# Substitutions in a nanobody designed against thioredoxin

The target is a thioredoxin from Myxococcota, a member of a protein family that catalyses thiol–disulfide exchange. The site comprises the loop bearing its Trp-Cys-Gly-Pro-Cys motif and the neighbouring loops and helices.

Target sequence, possibly one domain of the protein: MHQVERAVARDYDHLDKLEQDTDLGELRNWPRFIELFAERRARLARAEPVREITADAFEGAVLGASVPVLVDFTASWCGPCRRQAPILDRLAQSADGNYRIVKVDIDACPELAQRYDATSVPTLVVFHRGHEVARTVGLSQRDELQALLAQAHDDA

Starting nanobody, 125 residues: QVQLVESGGGLVQTGGSLRLSCAASGRTSNIPTMGWFRQAPGKEREFVSSILLDSGEAFYANSVKGRFTISRDNAKNTVYLQMNSLKAEDTAVYYCAARYVSDDDDHVRIPKTYWGQGTQVTVSS

Folding the sequences together gives this model.
């Protein structure tokens, strides 16, 4: 353990390679590794608080998530969507692991837009436990979005 | 109303190339995006590519990345799909699509997608 802890501390800048290294095996559950990977995830979340999801990633990242996920169905030509983005960024930065916020570009992923009936943008949909639990259409303020996320926890 | 007319389909051997065209006419001012879908017999229609008409930013389905290129000529209200390295699984009717939008204060409505009549692409081995 001391040698592994010293190697991880010494090689902190290459944490991505360590996180993906299958030779680590059960060491991934070691509290020191868990702490290092959690800090890396937190830094990535601060840099890109609302991540864009493609159709290939949607099932795993949204439907398979262990927390509620707010999906912003958006488009680059949509003025209200641009106003929505900073509100979502701030809400995502304050999530503290209790929920996640992602976005889907309806021009990049038209099949997802059709599947979830995004007939306006922005359309904000909350998913929990593999299904849609709440939605709102149009520019929405922080308090309204927090209420949608709270509603998702109540739909157990 | 918007009318979309595809052309450029046909029969081509595996490894060959085709270029599809889609000319838009009518009220085209509220169309931010045009693109291509395809439908093989007995299958659901699937996304191929789209392009933002103002910026020219393009999107592709994974199955066609690196082989197909979408482009636009806004002066002609036309989009093109250059299809290279064609495979048997690319055989389908290709449909041009245009996303129509209507602005509102808090959102943009997407009441309609316009579709062309389709052009057949057949890739023989």
């Amino acid at each position: 353990m001391h040698q592994v802890e010293r190697a991880v501390a010494r090689d902190y800048d290459h944490l991505d390679k360590l996180e993906q290294d299958t030779d680590l095996g059960e060491l991934r559950n070691w509290p020191r590794f868990i702490e290092l990977f959690a800090e890396r995830r937190a830094r990535l979340a601060r840099a890109e608080p609302v991540r864009e999801i493609t159709a290939d990633a949607f099932e795993g990242a949204v439907l398979g998530a262990s927390v509620p996920v707010l999906v912003d169905f958006t488009a680059s030509w949509c003025g209200p969507c641009r106003r929505q983005a900073p509100i979502l960024d701030r809400l995502a930065q304050s999530a503290d692991g209790n929920y996640r916020i992602v976005k889907v570009d309806i021009d990049a992923c038209p099949e997802l837009a059709q599947r979830y009936d995004a007939t306006s943008v922005p359309t904000l949909v909350v998913f929990h436990r593999g299904h849609e639990v709440a939605r709102t259409v149009g520019l929405s303020q922080r308090d309204e979005l927090q209420a949608l996320l709270a509603q998702a926890h109540d739909d157990a | 109303q918007v009318q979309l007319v595809e052309s450029g389909g046909g029969l081509v051997q595996t490894g060959g190339s085709l270029r599809l065209s889609c000319a838009a006419s009518g009220r085209t001012s509220n169309i931010p995006t045009m693109g291509w879908f395809r439908q093989a017999p007995g299958k659901e229609r699937e996304f191929v590519s789209s392009i933002l008409l103002d910026s020219g930013e393009a999107f592709y389905a994974n199955s066609v990345k690196g082989r197909f290129t979408i482009s636009r000529d806004n002066a002609k209200n036309t989009v093109y799909l250059q299809m290279n390295s064609l495979k048997a699984e690319d055989t389908a009717v290709y449909y041009c699509a245009a996303r129509y939008v209507s602005d509102d204060d808090d959102h943009v409505r997407i009441p309609k997608t316009y579709w062309g009549q389709g052009t057949q692409v057949t890739v023989s081995s």

All structures and outcomes here come from computation, and none has been measured experimentally. Each design is made from, and compared with, the best so far, called the reference.

## Asp105 to Ser and Arg109 to Gly

This pair of CDR3 substitutions is predicted to be very damaging. In the reference, binder Asp105 only grazes target Pro80 and Arg83, and binder Arg109 only grazes target Thr119 and Ser120. The variant cannot be placed reliably on the target, which such slight contacts do not explain.

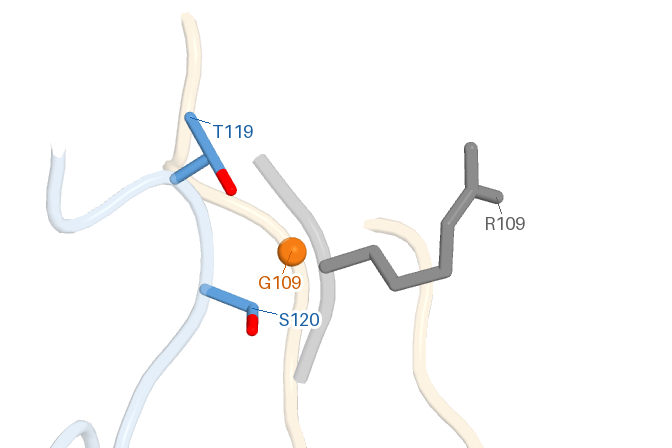
Arg109 to Gly beside target Thr119 and Ser120, with the old side chain gray, the new one orange and target residues blue. Dashes in these pictures mark polar contacts in a single prediction; the text follows the consensus of the predictions, so the two can differ.

## Arg99 to Gly and Asp105 to Asn

The design is predicted to be severely harmful. Binder Arg99 in CDR3 lies against target Trp77 and Ile106, hydrogen-bonds to the Ile106 backbone and forms a salt bridge with Asp107. No dependable complex emerges for the variant. Losing the arginine is a plausible cause, although its effect is not separated from that of Asn105.

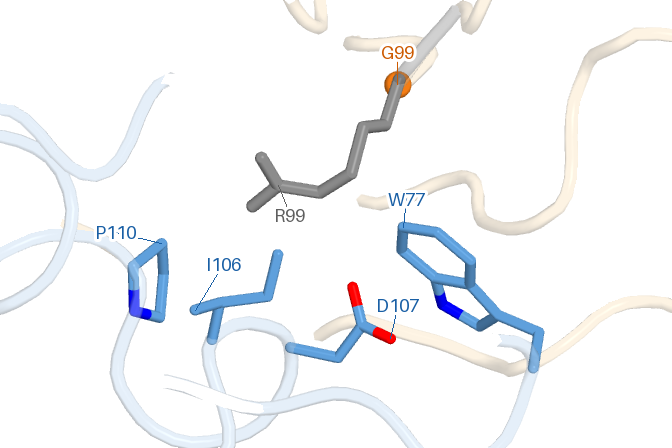
Arg99 to Gly, laid onto the earlier pose, with target Trp77, Ile106 and Asp107.

## Arg109 to Trp

Tryptophan here is predicted to be advantageous, and this design becomes the reference. Where arginine made little contact, binder Trp109 covers target Trp77, Cys78, Gly79 and Pro80, and its backbone hydrogen-bonds to that of target Val121. Binder Val108 also gains contact with target Ser120. A broad aromatic ring probably suits this uncharged patch better than a flexible, charged chain.

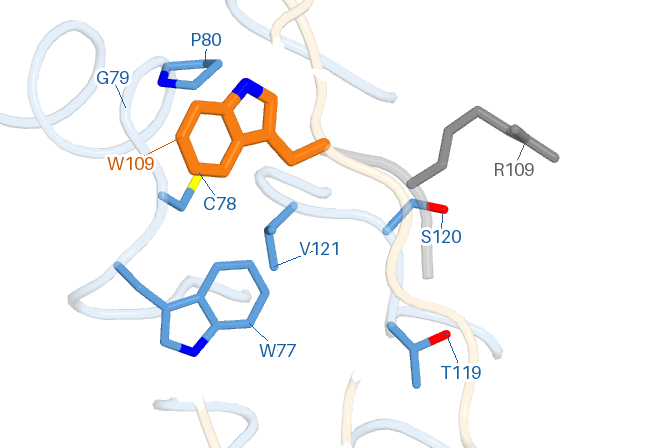
Arg109 to Trp with target Trp77 to Pro80 and Thr119 to Val121.

## Pro32 to Asp and Ile110 to Pro

Together these are predicted to be highly damaging. In the reference, Pro32 in CDR1 rests on target Trp77, while binder Ile110 only brushes target Ser120. The variant has no reliable binding arrangement. Either a charge beside the tryptophan or a proline constraining the CDR3 backbone could be responsible.

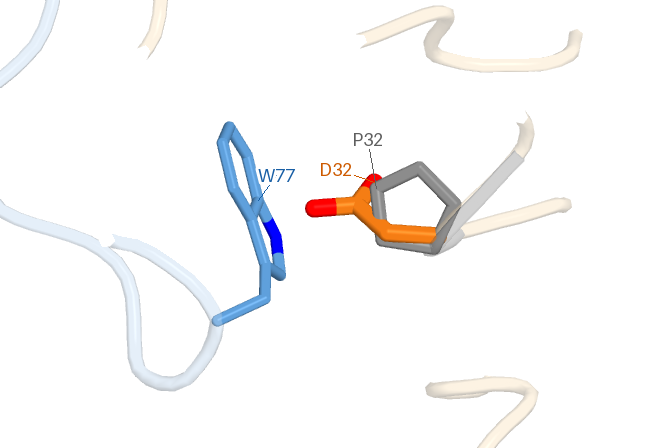
Pro32 to Asp, laid onto the earlier pose, beside target Trp77.

## Asp105 to Ser and Trp109 to Thr

A strongly harmful effect is predicted for this pair. Binder Asp105 scarcely reaches target Pro80, whereas Trp109 spans target Trp77 to Pro80. The variant's placement is uncertain, and the likelier cause is that threonine is too small to replace the ring.

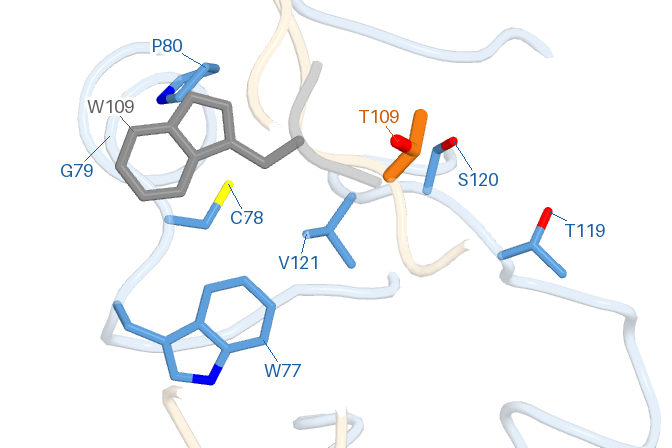
Trp109 to Thr with target Trp77 to Pro80 and Thr119 to Val121.

## Leu52 to Thr

This CDR2 substitution is predicted to be tolerated, and the reference is unchanged. Binder Leu52 sits against target Asp107, while threonine only skims Ser76, Trp77 and Asp107. The leucine contact therefore seems to contribute little.

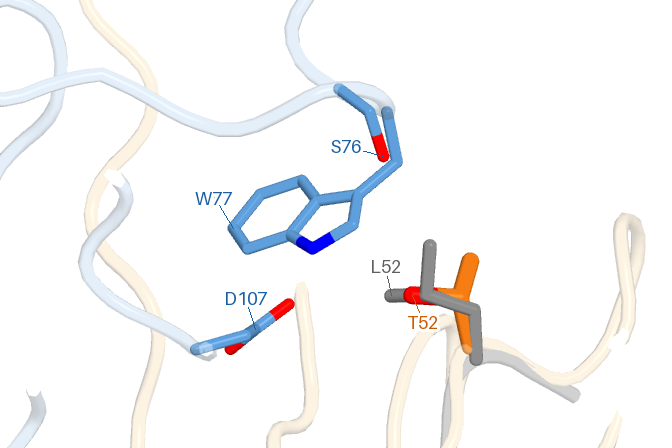
Leu52 to Thr near target Ser76, Trp77 and Asp107.

## His107 to Ser

Serine at this CDR3 position is predicted to be harmless, though the design does not replace the reference. Binder His107 leans on target Leu139 and shares a backbone hydrogen bond with it. Serine keeps only the bond, suggesting that the packing is dispensable.

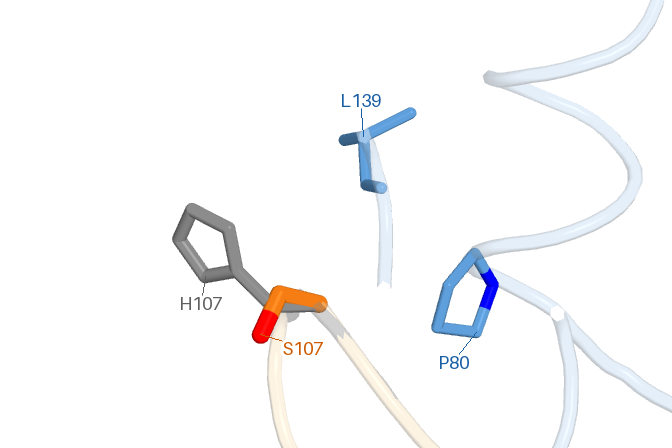
Binder His107 to Ser near target Pro80 and Leu139.

## Phe59 to Leu

The substitution is predicted to be very damaging. Phe59 in CDR2 lies against target Asp107 and Ala108, but leucine makes only glancing contact with target Ser76 and Asp105. Binder Thr33 loses its hydrogen bonds to target Trp77 and Asp107 and trades packing on Asp107 for Trp77, while framework Phe47 meets target Asp107 and Ala108. The ring at position 59 appears to keep the binder in register.

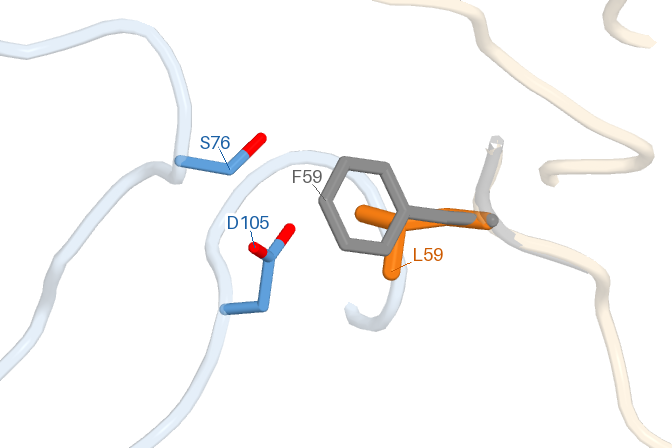
Phe59 to Leu, with the old binder laid onto the new pose, near target Ser76 and Asp105.

## Asp54 to Arg

Reversing this CDR2 charge is predicted to be tolerated, and the reference stands. Neither residue makes steady contact with the target, which probably explains the indifference.

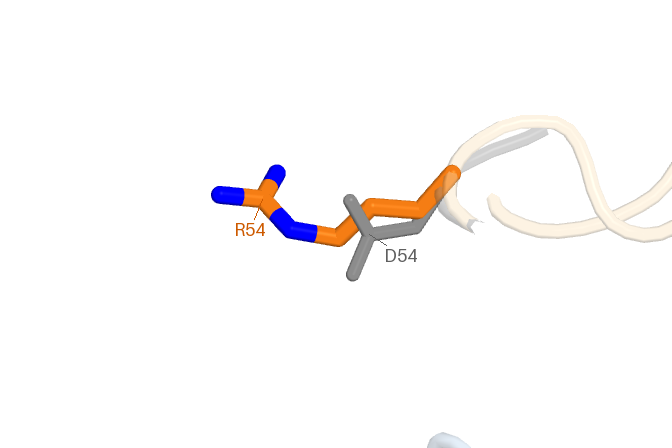
Asp54 to Arg, with no target residue close enough to draw.

## Phe59 to Tyr and Val108 to Leu

In combination these are predicted to be harmless, and neither is retained. Binder Tyr59 preserves the contacts with target Asp107 and Ala108, consistent with a need for an aromatic ring. Binder Leu108 adds target Val121 and Val137 to valine's contacts with Ser120 and Gly138, without evident benefit.

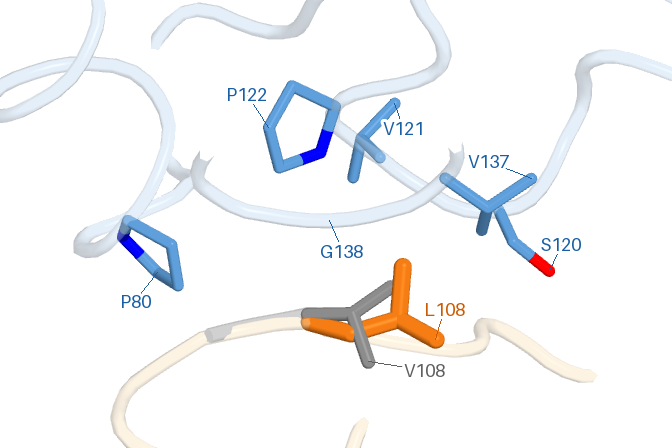
Val108 to Leu with target Ser120, Val121, Val137 and Gly138.

## Asp105 to Tyr

Tyrosine is predicted to be tolerated, leaving the reference as it is. Like aspartate, it hardly reaches target Pro80, so charge and size seem to matter little here.

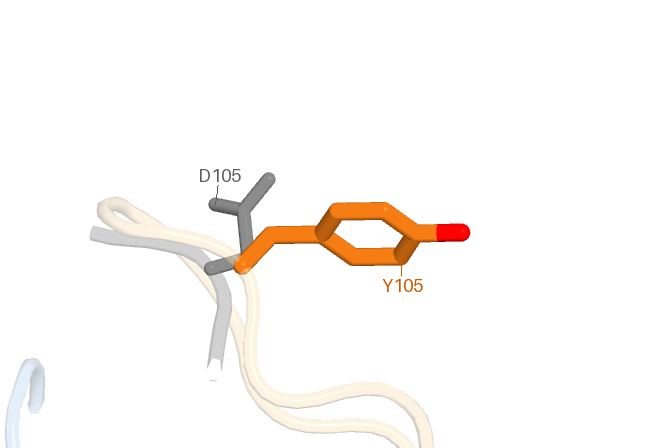
Binder Asp105 to Tyr, with no target residue near enough to show.

## His107 to Ser and Pro111 to Ile

This pair is predicted to be helpful, and both substitutions join Trp109 in the new reference. Binder Pro111 contacts target Trp77 and Thr119. Isoleucine keeps both, reaches Val121 and adds a backbone hydrogen bond with Thr119. Binder Ser107 again keeps only its bond to target Leu139, and binder Val108 loses contact with target Ser120.

Because Ser107 alone is neutral, the gain probably comes from Ile111. Unlike proline, isoleucine has a backbone NH and can adopt an extended shape, which may ease pairing with the target loop.

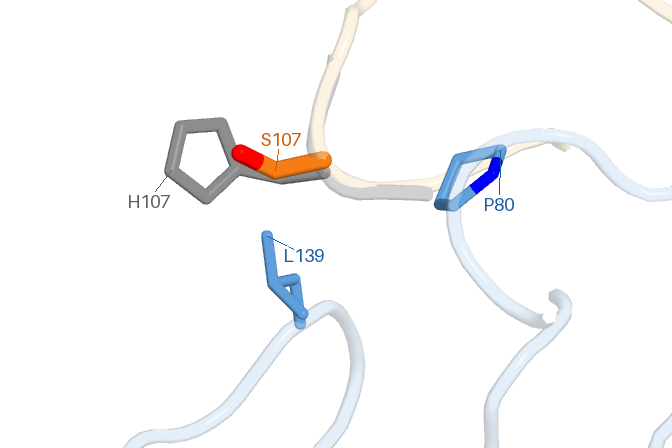
Binder His107 to Ser beside target Pro80 and Leu139.

## Pro32 to Leu and Ile111 to Ser

These substitutions are predicted to be very harmful. Binder Leu32 still contacts target Trp77. Ser111 hydrogen-bonds to the target Thr119 backbone but gives up the packing against Trp77, Thr119 and Val121. Binder Thr33 loses its bond to Trp77 and Trp109 its contact with target Gly79, although Arg99 and Val108 gain contacts. Lost hydrophobic packing is a plausible cause, but Leu32 may contribute.

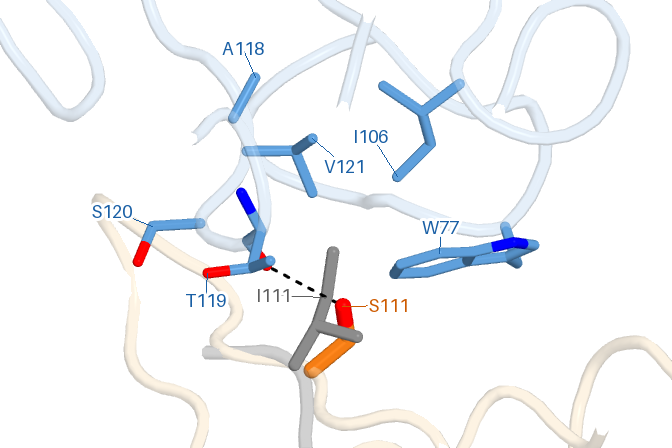
Ile111 to Ser with target Trp77, Thr119 and Val121.

## Asp105 to Ser

Alone, this substitution is predicted to be harmless, and it is not carried forward. Both side chains merely brush target Pro80. This supports the inference that position 109 accounts for the damage in the earlier Ser105 pairs, though the reference has since changed.

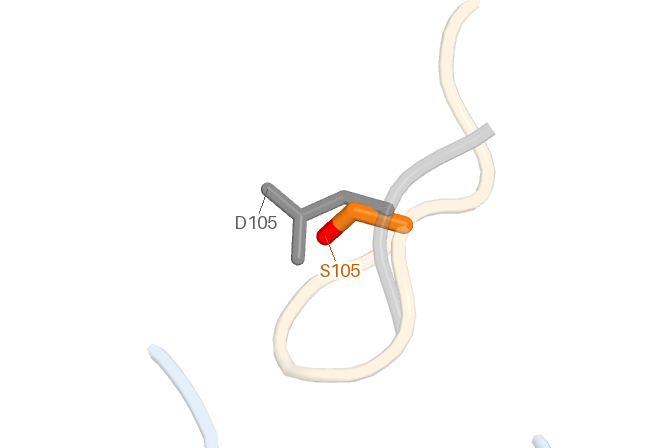
Binder Asp105 to Ser, with no target residue within drawing range.

## Val101 to Trp and Ile111 to Met

The prediction for this pair is severely damaging. Binder Trp101 contacts target Trp77 as valine does, and Met111 adds target Ile106 and Ser120 to isoleucine's contacts. However, binder Thr33 loses its bond to Trp77 and its packing on target Asp107, and framework Phe37 leaves target Pro110. Either new side chain may be displacing the rest of the interface.

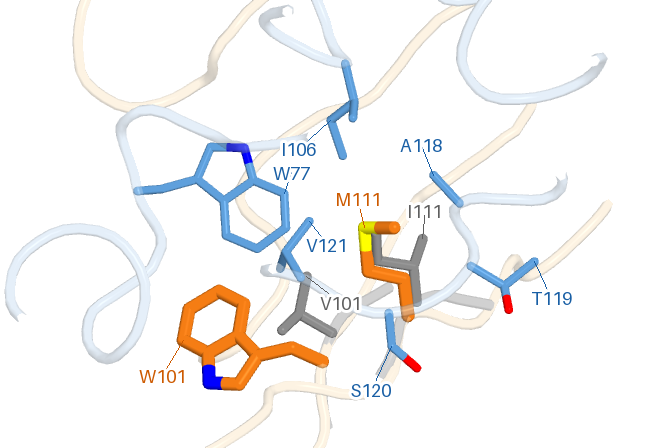
Val101 to Trp and Ile111 to Met with target Trp77, Ile106 and Ala118 to Val121.

## Ser50 to Arg

Arginine here is predicted to be highly harmful. Ser50 in CDR2 hydrogen-bonds to the backbone of target Asp107. Arginine presses against that residue without forming a salt bridge, and binder Thr33 loses its contacts with target Trp77 and Asp107. The space seems too tight for a long side chain, even one of complementary charge.

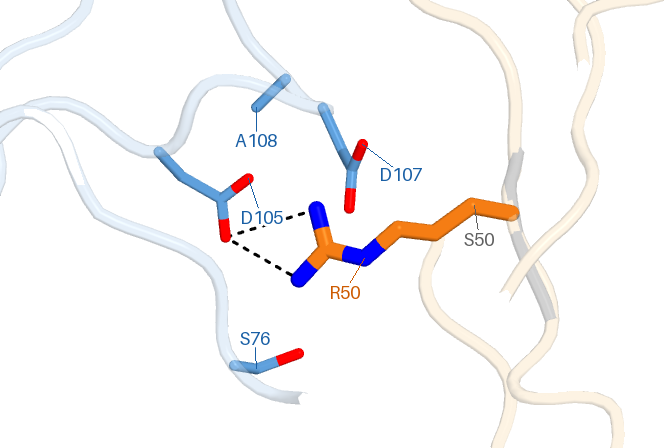
Ser50 to Arg, with the old binder laid onto the new pose, near target Asp107 and Ala108.

## Ser107 to Thr

Threonine is predicted to be tolerated, and the reference keeps serine. The backbone bond with target Leu139 persists and packing against it returns, again with no apparent gain.

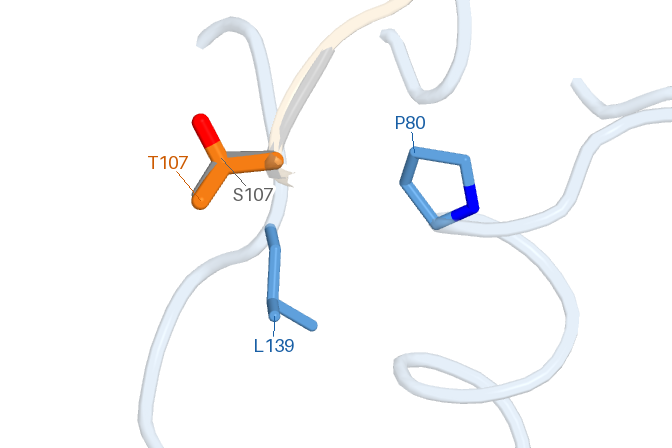
Binder Ser107 to Thr near target Pro80 and Leu139.

## Ser107 to Gly and Ile111 to Val

Shortening both side chains is predicted to be damaging. The backbone bonds to target Leu139 and Thr119 survive, but binder Val111 packs only against target Trp77, losing Thr119 and Val121. A new salt bridge from binder Asp106 to target Arg83 does not compensate. Reduced packing, glycine's flexibility or both may be responsible.

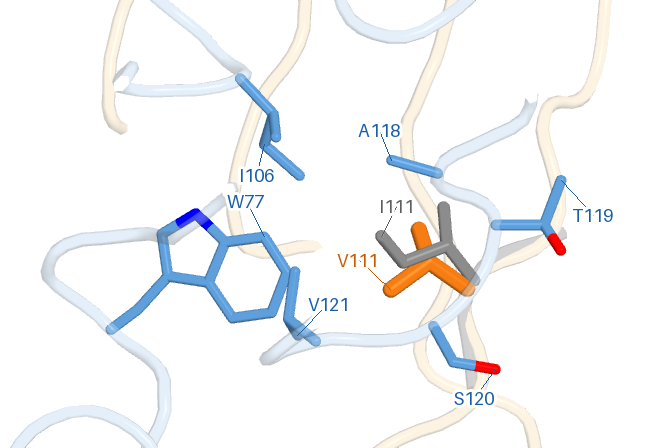
Ile111 to Val with target Trp77, Thr119 and Val121.

## The final design and what the target favors

The best design carries Arg109 to Trp, His107 to Ser and Pro111 to Ile. Together they are predicted to be highly advantageous over the start, and the interface is modelled with confidence.

Final sequence: QVQLVESGGGLVQTGGSLRLSCAASGRTSNIPTMGWFRQAPGKEREFVSSILLDSGEAFYANSVKGRFTISRDNAKNTVYLQMNSLKAEDTAVYYCAARYVSDDDDSVWIIKTYWGQGTQVTVSS

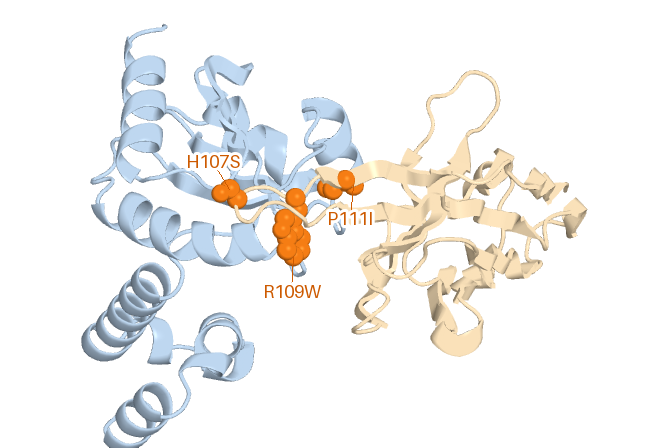
The final complex, with the target pale blue, the binder pale orange and side chains that differ from the start as orange spheres.

The predictions favor hydrophobic CDR3 side chains around target Trp77: a large aromatic at binder position 109 and isoleucine at 111, with Pro32 of CDR1 and Val101 alongside. Backbone hydrogen bonds join binder positions 107, 109 and 111 to target Leu139, Val121 and Thr119, respectively. Around target Asp107, they favor keeping binder Arg99, the hydrogen-bonding Thr33, a small polar residue at 50 and an aromatic ring at 59.

Binder positions 52, 54, 105 and 107 accept some variety. The predictions argue against small side chains at 99, 109 and 111, although these appear only in paired substitutions. They also disfavor bulk at 50, loss of the ring at 59, and added local contact that costs Thr33 its hold on the target.